The starting design is an antibody Fv set against the bacterial ribonuclease VapC. All structures here are modelled, and every outcome comes from a computed interface score, with no experiment to confirm it.

Target sequence: MGLMLNTNVFIHSERSKSQIDFSPWEEYGDVYISAVTVSELLVGVHYADNESRRARRSAFVESILSKVPVLDFNTEVARVHAGLFASLSRQGMMIGAHDLIISATALVHNCAVLTENKNEFERVPGLETILFIKT

Starting design: VH: EVKLVESEGGLVQPGSSMKFSCTASGFSLSEYAMAWVRQVPGKGLEWVANINQDGSIKDYLDSLKSRFIISRDNAKNILYLQMSSLKSEDTATYYCARYHEQGGMDYWGQGTTLTVSS VL: DIVMTQSQKFMSTSVGDRVSVTCKASQNVLKWLAWYQQKPGQSPKALIYSANKRFSGVPDRFTGSGSGTDFTLTINNVQSEDLAYFCQQSYGEGDTFGGGTKLEIK

Co-folded model of the target and the binder:
């Protein structure tokens, strides 16, 4: 079983200027991120208000990309995503658009989602959600 | 206290129309998707219709789609079911139910009985 | 439509027993399954959502299990009420319910 990281986990690592300790979750095996998470991190680079901050954020994001495999939004993921969208919206359980893409990607690849905020992800039955607690 | 109270049922003839209301208290209706579910005497439960928070998504049991209309008035905290061209097969107890934010239906009304008989 | 089948319509049991009520879906519904209790003459009461999660206020003697097509509601320490239990899937385009299982308390 793999471990998929949500964006907010990386924001904490950047702020603390230290590597994330994954020791508590070693049993989940390999670590992944969604292509949507990459997009969210790169938006932060483009919104930096000076060149020095932009360079630091870019270096951080590129360091992650060199170490962590990225899982794409392909047709298999899209089929799962559409089913989740229809079922959640019908029942008034809709979650954020990017979180739904992350959820579908995690389901296809048999990953748990590591996040600071479990609430929306817990609306997706069959998805294992793990709370990331700051240290 | 969360409560759902359906309007009074009745006995009507085939071909008649009837409208049920469901008054919600103890929560804001606008925050929840809602459903109507019916139960025929001696049979199980049958989902009739659902409606999302702002009414932009409405779904119906296929056999009822042309005759039943679900709607909501969030300002009054009331859910509605408009039923037309009623048939004897529509005889049942009708429940309004609230979808839980994490799945399933966490609160149900007391039920209201419709009898369609010549 | 996704058909929900509860193969046992009636089950005999005694107060204090452990009972398992089963539910089978005609196709994969993942964990999009809920369980309800209904007393005679009353509206349904929610027990379980997402196959294995209890609604607020539901005693821990009720446990749900399973995923995909095969689901079980386990009732520990059966109480004296004659009760019916039924499952509901919410994965499909509409909700469908099982036919129900009634406990007969001896």
């Amino acid at each position: 079983m793999g471990l998929m990281l949500n964006t907010n986990v990386f924001i904490h690592s950047e702020r603390s200027k230290s590597q994330i300790d994954f020791s508590p979750w070693e049993e989940y095996g390999d670590v992944y991120i969604s292509a949507v998470t990459v997009s969210e991190l790169l938006v932060g680079v483009h919104y930096a208000d000076n060149e020095s901050r932009r360079a630091r954020r870019s270096a951080f994001v590129e360091s992650i990309l060199s170490k962590v495999p990225v899982l794409d939004f392909n047709t298999e993921v899209a089929r799962v995503h559409a089913g989740l969208f229809a079922s959640l919206s019908r029942q008034g359980m809709m979650i954020g658009a990017h979180d739904l893409i992350i959820s579908a990607t995690a389901l296809v690849h048999n990953c748990a989602v590591l996040t600071e905020n479990k609430n929306e992800f817990e609306r997706v039955p069959g998805l294992e959600t793990i709370l990331f607690i700051k240290t | 206290e969360v409560k759902l109270v359906e309007s009074e049922g009745g006995l009507v003839q085939p071909g008649s129309s009837m409208k049920f209301s469901c008054t919600a208290s103890g929560f804001s209706l606008s925050e929840y998707a809602m459903a109507w579910v019916r139960q025929v005497p001696g049979k199980g439960l049958e989902w009739v219709a659902n409606i999302n928070q702002d009414g932009s998504i409405k779904d119906y049991l296929d056999s009822l789609k042309s005759r039943f209309i679900i709607s909501r008035d969030n300002a009054k905290n009331i859910l509605y079911l408009q039923m037309s061209s009623l048939k004897s097969e529509d005889t049942a107890t009708y429940y309004c139910a609230r979808y839980h934010e994490q799945g399933g239906m966490d609160y149900w009304g007391q039920g209201t009985t419709l009898t369609v008989s010549s | 439509d996704i058909v929900m089948t509860q193969s046992q319509k009636f089950m005999s049991t005694s107060v204090g027993d452990r009972v398992s009520v089963t539910c089978k879906a005609s196709q994969n519904v993942l964990k999009w399954l809920a369980w309800y209790q209904q007393k005679p003459g009353q509206s349904p009461k929610a027990l379980i959502y997402s196959a294995n999660k209890r609604f607020s206020g539901v005693p821990d003697r009720f446990t749900g299990s399973g995923s995909g097509t095969d689901f079980t509601l386990t009732i520990n320490n059966v109480q004296s009420e004659d009760l019916a239990y039924f499952c509901q899937q919410s994965y499909g385009e509409g909700d469908t319910f099982g036919g129900g299982t009634k406990l007969e308390i001896k």

Numbering runs sequentially along each chain, without an antibody scheme, and binder residues are marked heavy or light.

The Fv sits over the end of a target helix that carries Arg90 and Gln91. Target Arg90 forms a salt bridge with light Asp95, hydrogen bonds with heavy Asn50 and the CDR-L3 backbone, and lies against heavy Asp59. Heavy Ala33 and Tyr99 flank target Gln91. Light Trp32 covers target Ser87, Leu88 and Pro125, while CDR-H3 reaches target Glu122 and Arg123.

## Mutant 1

Heavy p.Asn52Ser and p.Asp59Thr, with light p.Ser90Thr and p.Asp95Asn, are predicted to be severely damaging. No reliable pose emerges. The swaps remove two negative charges beside target Arg90, including its salt-bridge partner, and add a methyl where light Ser90 bonded to target Gln91. Lost charge pairing is a plausible cause, though no swap is isolated.

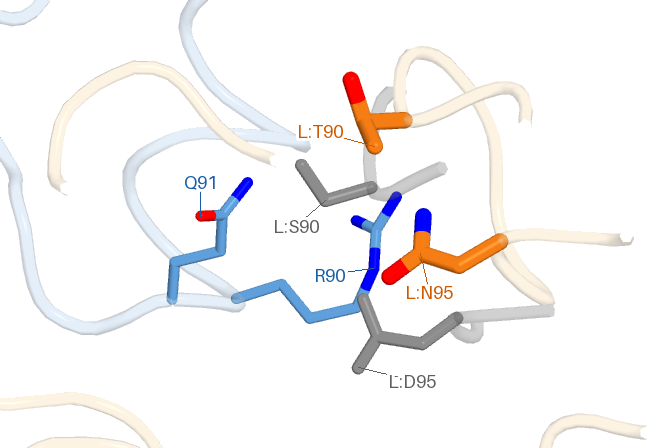
Light p.Ser90Thr and p.Asp95Asn near target Arg90 and Gln91, with old side chains gray, new ones orange and target residues blue. Here and below, any dashes link polar atoms that lie close in one sampled model; the description keeps to bonds found in a majority of the models.

## Mutant 2

Light p.Ser50Leu alone is far inferior by the score. The CDR-L2 serine only grazed target Pro125, yet with leucine the complex cannot be placed with confidence. This edge may lack room for a larger, nonpolar side chain.

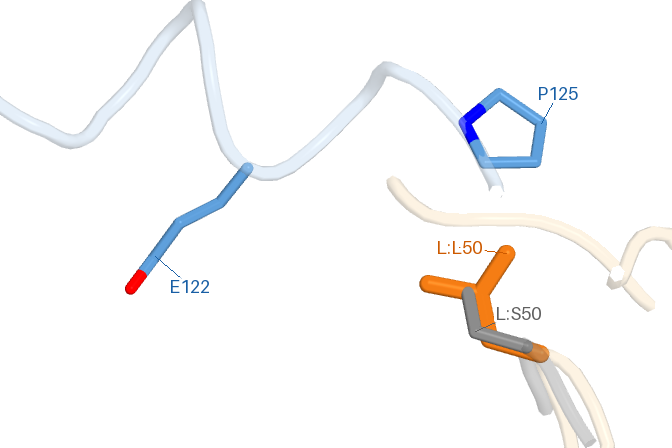
Light p.Ser50Leu with target Glu122 and Pro125.

## Mutant 3

The single swap heavy p.Ala33Tyr is predicted to be very damaging. Alanine fitted its methyl against target Gln91, whereas tyrosine yields no dependable pose. An aromatic ring probably overfills this space under CDR-H1.

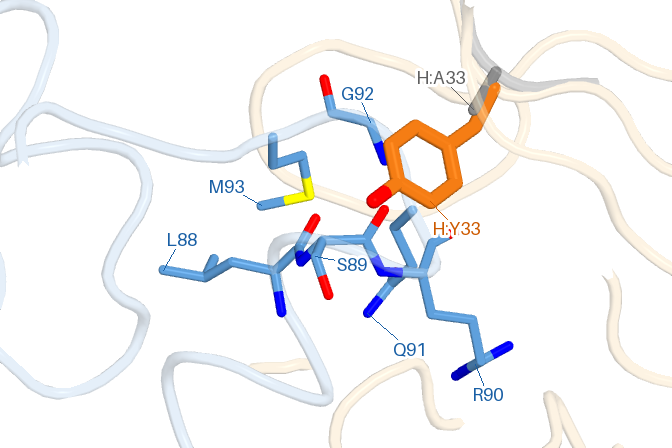
Heavy p.Ala33Tyr, laid onto the earlier pose, with target Leu88 through Met93.

## Mutant 4

Together, heavy p.Asp59Gln, heavy p.Gln102His and light p.Tyr91Phe are predicted to be advantageous, and all three carry forward. Heavy Gln59 still rests on target Arg90, so that contact needs no acid. Heavy His102 hydrogen bonds to the backbone of target Glu122, where glutamine only packed. Light Phe91 trades a backbone bond to target Ser87 for contact with Gly83 and Leu84, a nonpolar helix surface suited to a ring without a hydroxyl.

Nearby, the backbones of light Gly92 and Gly94 gain bonds to target Ser87 and Arg90, respectively. The credit belongs to the set.

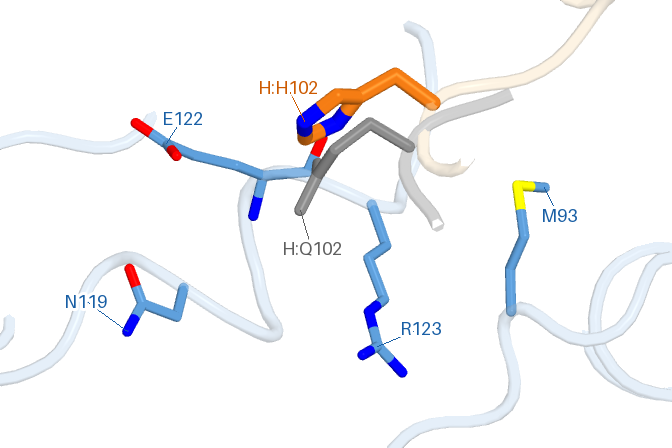
Heavy p.Gln102His with target Met93, Asn119, Glu122 and Arg123.

## Mutant 5

A heavy-chain set, p.Ala33Pro, p.Gln53Lys, p.Ile57Arg and p.Glu101Lys, scores as far inferior to the best design so far. The model finds no convincing placement. Heavy Gln53 had bonded to the backbone of target Gly92, and heavy Ile57 lay on target Ser89 and Arg90. Positive charges in their place may repel that arginine, and proline may distort CDR-H1.

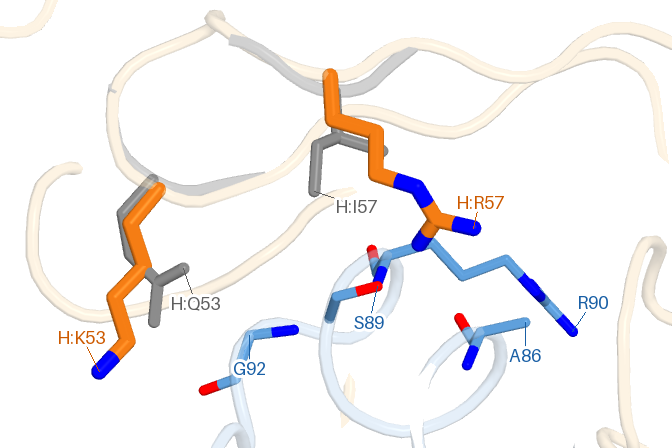
Heavy p.Gln53Lys and p.Ile57Arg, laid onto the earlier pose, with target Ala86, Ser89, Arg90 and Gly92.

## Mutant 6

Heavy damage is predicted for the combination of heavy p.Ala33Glu, light p.Trp32Asn and light p.Gly92Leu. The pose becomes uncertain. Asparagine is unlikely to replace a ring that spanned target Leu84, Ser87, Leu88, Met93 and Pro125. The other swaps add bulk beside target Gln91 and where CDR-L3 hugs the helix, so any of the three could be responsible.

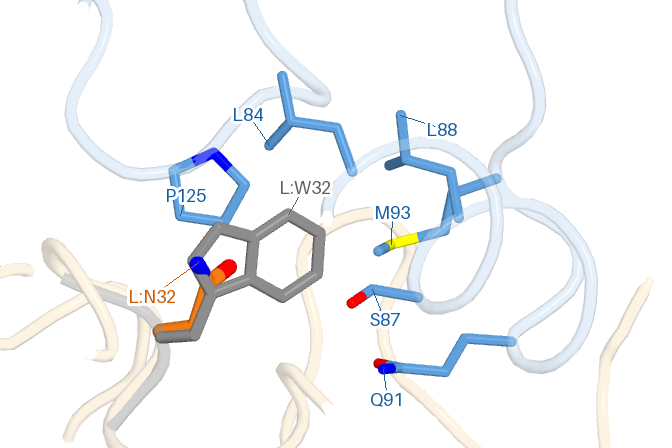
Light p.Trp32Asn, laid onto the earlier pose, with target Leu84, Ser87, Leu88, Gln91, Met93 and Pro125.

## Mutant 7

Light p.Glu93Asp is superior by the score and joins the best design so far. Glutamate only brushed target Arg90, and the shorter acid brushes Ala86 and Arg90, which explains little.

The larger changes are remote. Heavy His102 gains a bond to the backbone of target Arg123 and contact with Pro125, and the heavy Gly103 backbone bonds to target Gln91. Light Trp32 leaves target Met93, and light Ser90 loses its backbone bond to target Gln91. The Fv may be settling slightly differently.

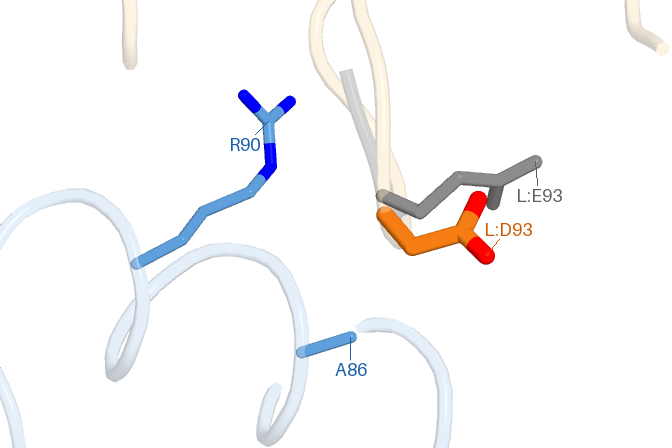
Light p.Glu93Asp with target Ala86 and Arg90.

## Mutant 8

Light p.Gly94Glu is predicted to be tolerated, with no real gain, so glycine stays. The bond to target Arg90 survives, as suits one made by the backbone, but the new acid forms no salt bridge. The remote contact changes of mutant 7 reverse at no apparent cost, which weakens them as an explanation for that gain.

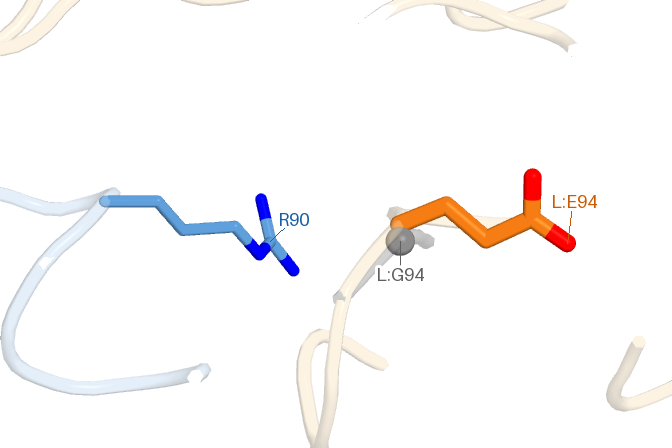
Light p.Gly94Glu with target Arg90.

## Mutant 9

With heavy p.Asn50Gly, heavy p.Asn52Ala and light p.Asp95Ile, the design is greatly inferior by the score. No trustworthy pose remains. Heavy Asn50 had bonded to both the backbone and side chain of target Arg90, and light Asp95 paired with its charge. Glycine and isoleucine offer neither kind of side-chain interaction, probably leaving the arginine poorly satisfied.

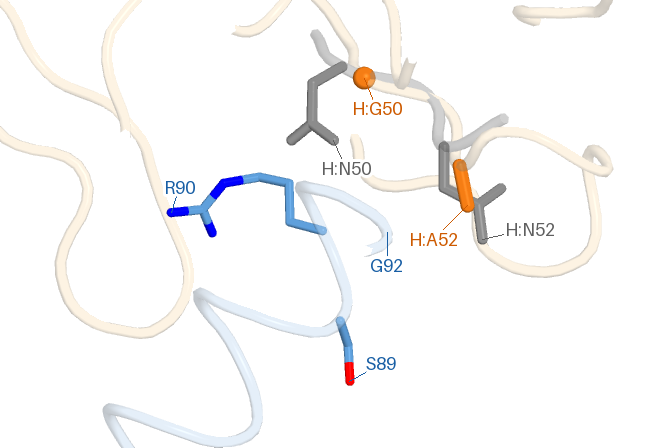
Heavy p.Asn52Ala and p.Asn50Gly with target Ser89, Arg90 and Gly92.

## Mutant 10

Four light-chain swaps, p.Leu30Val, p.Ser90Asn, p.Phe91Ala and p.Gly94Ser, are predicted to be strongly damaging. Light Asn90 engages target Gln91 but gives up the backbone bonds to Ser87 and Arg90. Light Ala91 cannot reach target Gly83 and Leu84, and light Ser94 loses the bond to target Arg90. Heavy Asn50 also loses its hold on that arginine's side chain. The new Gln91 contacts apparently cannot offset a looser grip on the helix.

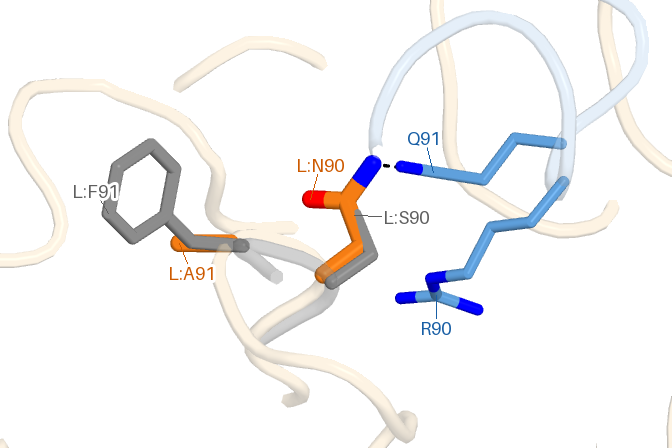
Light p.Ser90Asn and p.Phe91Ala with target Arg90 and Gln91, the old binder laid onto the new pose.

## Mutant 11

Heavy p.Glu101Lys, p.Gly104Thr and p.Met105Phe, plus light p.Trp32Phe, are predicted to be advantageous, and all four are kept. Light Phe32 covers the same target residues as tryptophan did (Leu84, Ser87, Leu88 and Pro125), so a smaller ring suffices. Heavy Lys101 comes just within reach of target Glu122, perhaps a better charge match, though no salt bridge appears. Heavy positions 104 and 105 make no lasting target contact before or after.

Light Ser90 regains its backbone bond to target Gln91, while heavy His102 loses its bond to target Arg123 and light Phe91 leaves target Leu84. These contacts do not single out a cause.

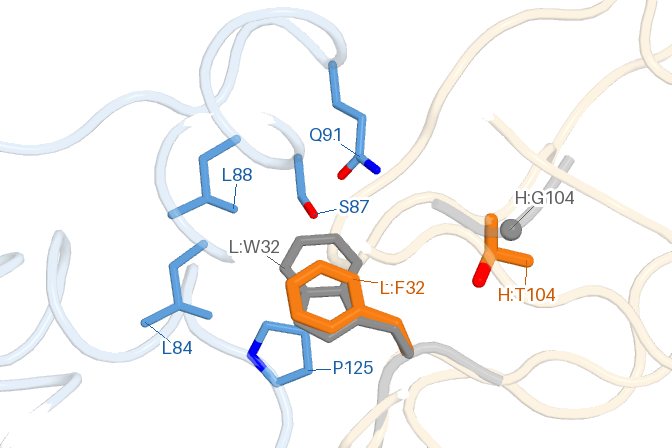
Light p.Trp32Phe and heavy p.Gly104Thr with target Leu84, Ser87, Leu88, Gln91 and Pro125.

## Mutant 12

The score rates heavy p.Ala33Val, p.Asn50Thr and p.Asn52Asp as much inferior. Heavy Val33 still meets target Gln91, but heavy Thr50 loses both bonds to target Arg90, and heavy Asp52 has no stable contact. Heavy Gln53 and Ile57 also stop packing against the target. CDR-H2 seems to lift away, possibly because threonine cannot reproduce the amide's bonding.

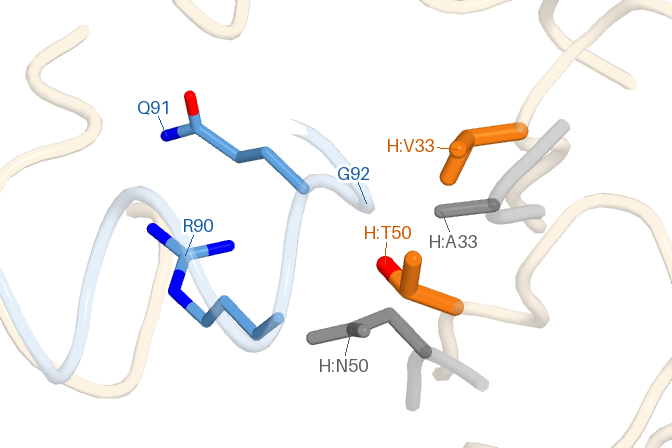
Heavy p.Ala33Val and p.Asn50Thr with target Arg90, Gln91 and Gly92.

## Mutant 13

Combining heavy p.Asn50Glu and p.Asn52Thr with light p.Ser90Thr and p.Gly92Met is predicted to be highly damaging. The model cannot settle on a pose. Light Ser90 and Gly92 had bonded through their backbones to target Ser87 and Arg90, a close approach that larger side chains may obstruct. Glutamate at heavy 50 could attract the arginine, but lacks asparagine's hydrogen bond donor.

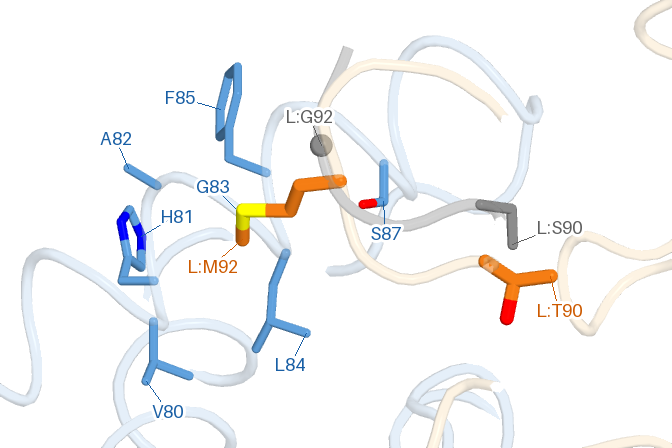
Light p.Gly92Met and p.Ser90Thr, laid onto the earlier pose, with target Val80 through Phe85 and Ser87.

## Mutant 14

Heavy p.Ala33Pro, p.Gln53Lys, p.Ile57Arg and p.Asp106Ala come out far inferior by the score. Again there is no reliable pose. Heavy Asp106 had no steady contact, while the other three residues lined target Ser89 through Gly92. Their swaps recur from mutant 5, which casts suspicion on that trio without separating its members.

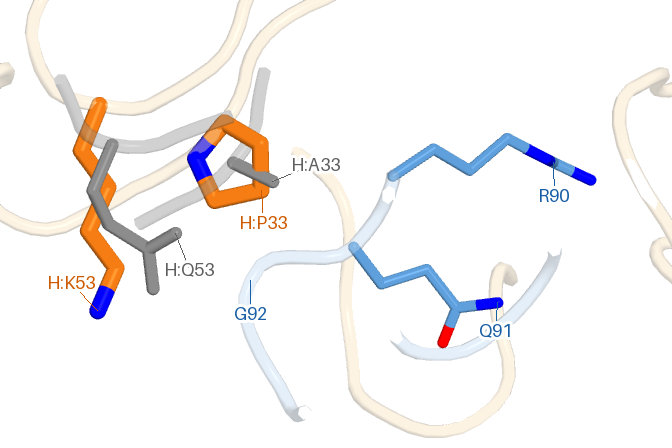
Heavy p.Ala33Pro and p.Gln53Lys with target Arg90, Gln91 and Gly92.

## Mutant 15

Heavy p.Tyr99Val, joined by light p.Leu30Tyr, p.Ser50Leu and p.Phe91Met, is predicted to be badly damaging. No credible placement results. Valine lacks the hydroxyl and ring with which heavy Tyr99 bonded to target Arg90 and lay against Gln91. However, light p.Ser50Leu was damaging by itself, so little can be concluded about the other swaps.

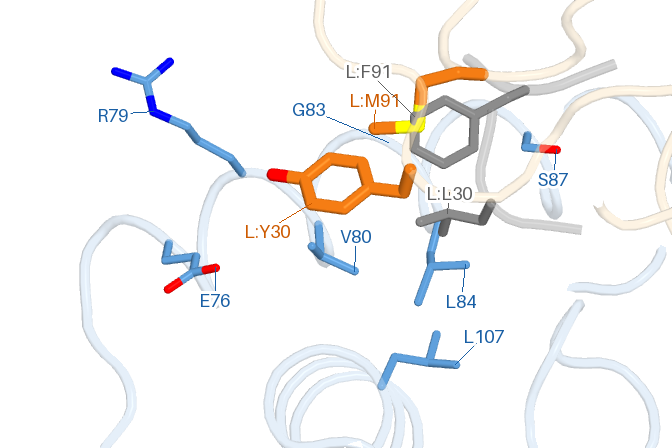
Light p.Phe91Met and p.Leu30Tyr with target Glu76, Arg79, Val80, Gly83, Leu84, Ser87 and Leu107.

## Mutant 16

Heavy p.Tyr32Phe is predicted to be tolerated, scoring about level, and is not retained. Neither ring keeps contact with the target, so the hydroxyl appears dispensable. Light Phe91 recovers its contact with target Leu84 without evident benefit.

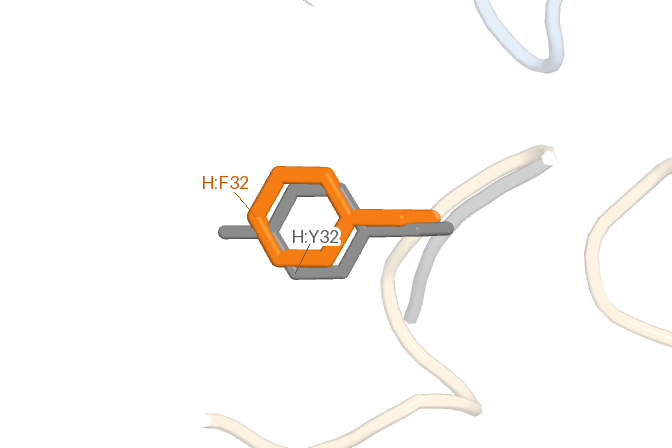
Heavy p.Tyr32Phe, with no target residue close enough to be drawn.

## Mutant 17

Heavy p.Asn50Tyr and p.Gln59Asp, alongside light p.Phe32Gln and p.Asp95Trp, are greatly inferior by the score. Heavy Asp59 gains a salt bridge to target Arg90, but heavy Tyr50 and light Trp95 abandon that arginine for target Gln91. Light Gln32 keeps only target Pro125 from the patch phenylalanine covered, and heavy Ala33 and Gln53 lose their contacts. A new salt bridge and scattered extra contacts do not seem to repay these losses.

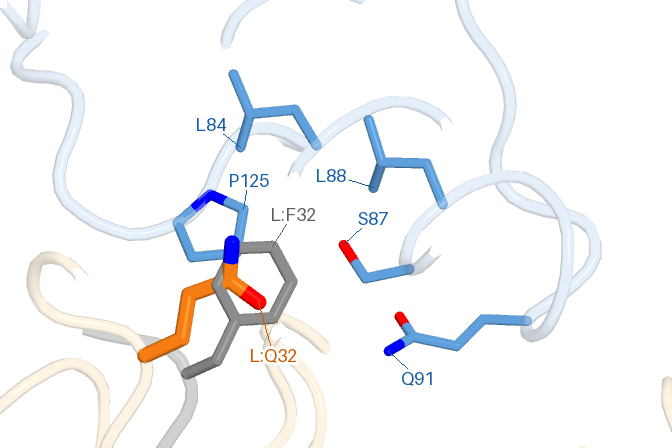
Light p.Phe32Gln with target Leu84, Ser87, Leu88, Gln91 and Pro125.

## The final design

The best design overall is mutant 11, far superior to the start by the score and with a confidently modelled interface. It carries heavy p.Asp59Gln, p.Glu101Lys, p.Gln102His, p.Gly104Thr and p.Met105Phe, and light p.Trp32Phe, p.Tyr91Phe and p.Glu93Asp.

Final sequence: VH: EVKLVESEGGLVQPGSSMKFSCTASGFSLSEYAMAWVRQVPGKGLEWVANINQDGSIKQYLDSLKSRFIISRDNAKNILYLQMSSLKSEDTATYYCARYHKHGTFDYWGQGTTLTVSS VL: DIVMTQSQKFMSTSVGDRVSVTCKASQNVLKFLAWYQQKPGQSPKALIYSANKRFSGVPDRFTGSGSGTDFTLTINNVQSEDLAYFCQQSFGDGDTFGGGTKLEIK

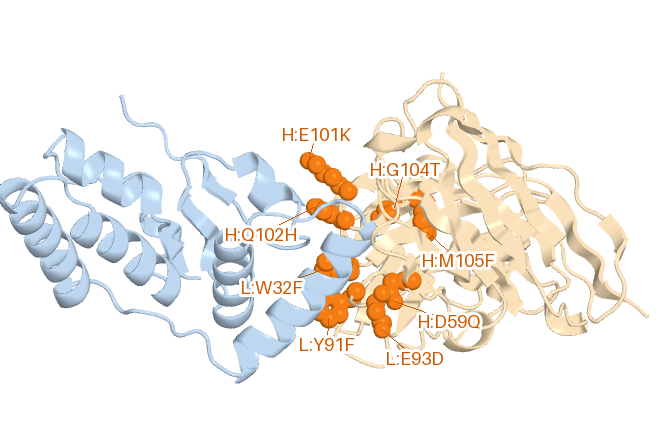
The final complex, with the target pale blue, the binder pale orange and side chains that differ from the start as orange spheres.

## What VapC wants from a binder

The predictions favor a close polar cradle around target Arg90 and Gln91: an amide at heavy 50, an acid at light 95, tyrosine at heavy 99 and alanine at heavy 33. Small residues at light 90 and 92 appear to let the CDR-L3 backbone bond to the helix, and aspartate outscores glutamate at light 93.

They also favor an aromatic ring at light 32 over target Leu84, Leu88 and Pro125, phenylalanine at light 91 beside target Gly83, and histidine at heavy 102 by target Glu122. These preferences, like most of those in the cradle, are inferred from combined swaps.

The clearest things to avoid are tyrosine at heavy 33 and leucine at light 50, each predicted to be very damaging alone. Grouped swaps further argue against removing the partners of target Arg90, crowding light 90 and 92, or placing positive charges at heavy 53 and 57.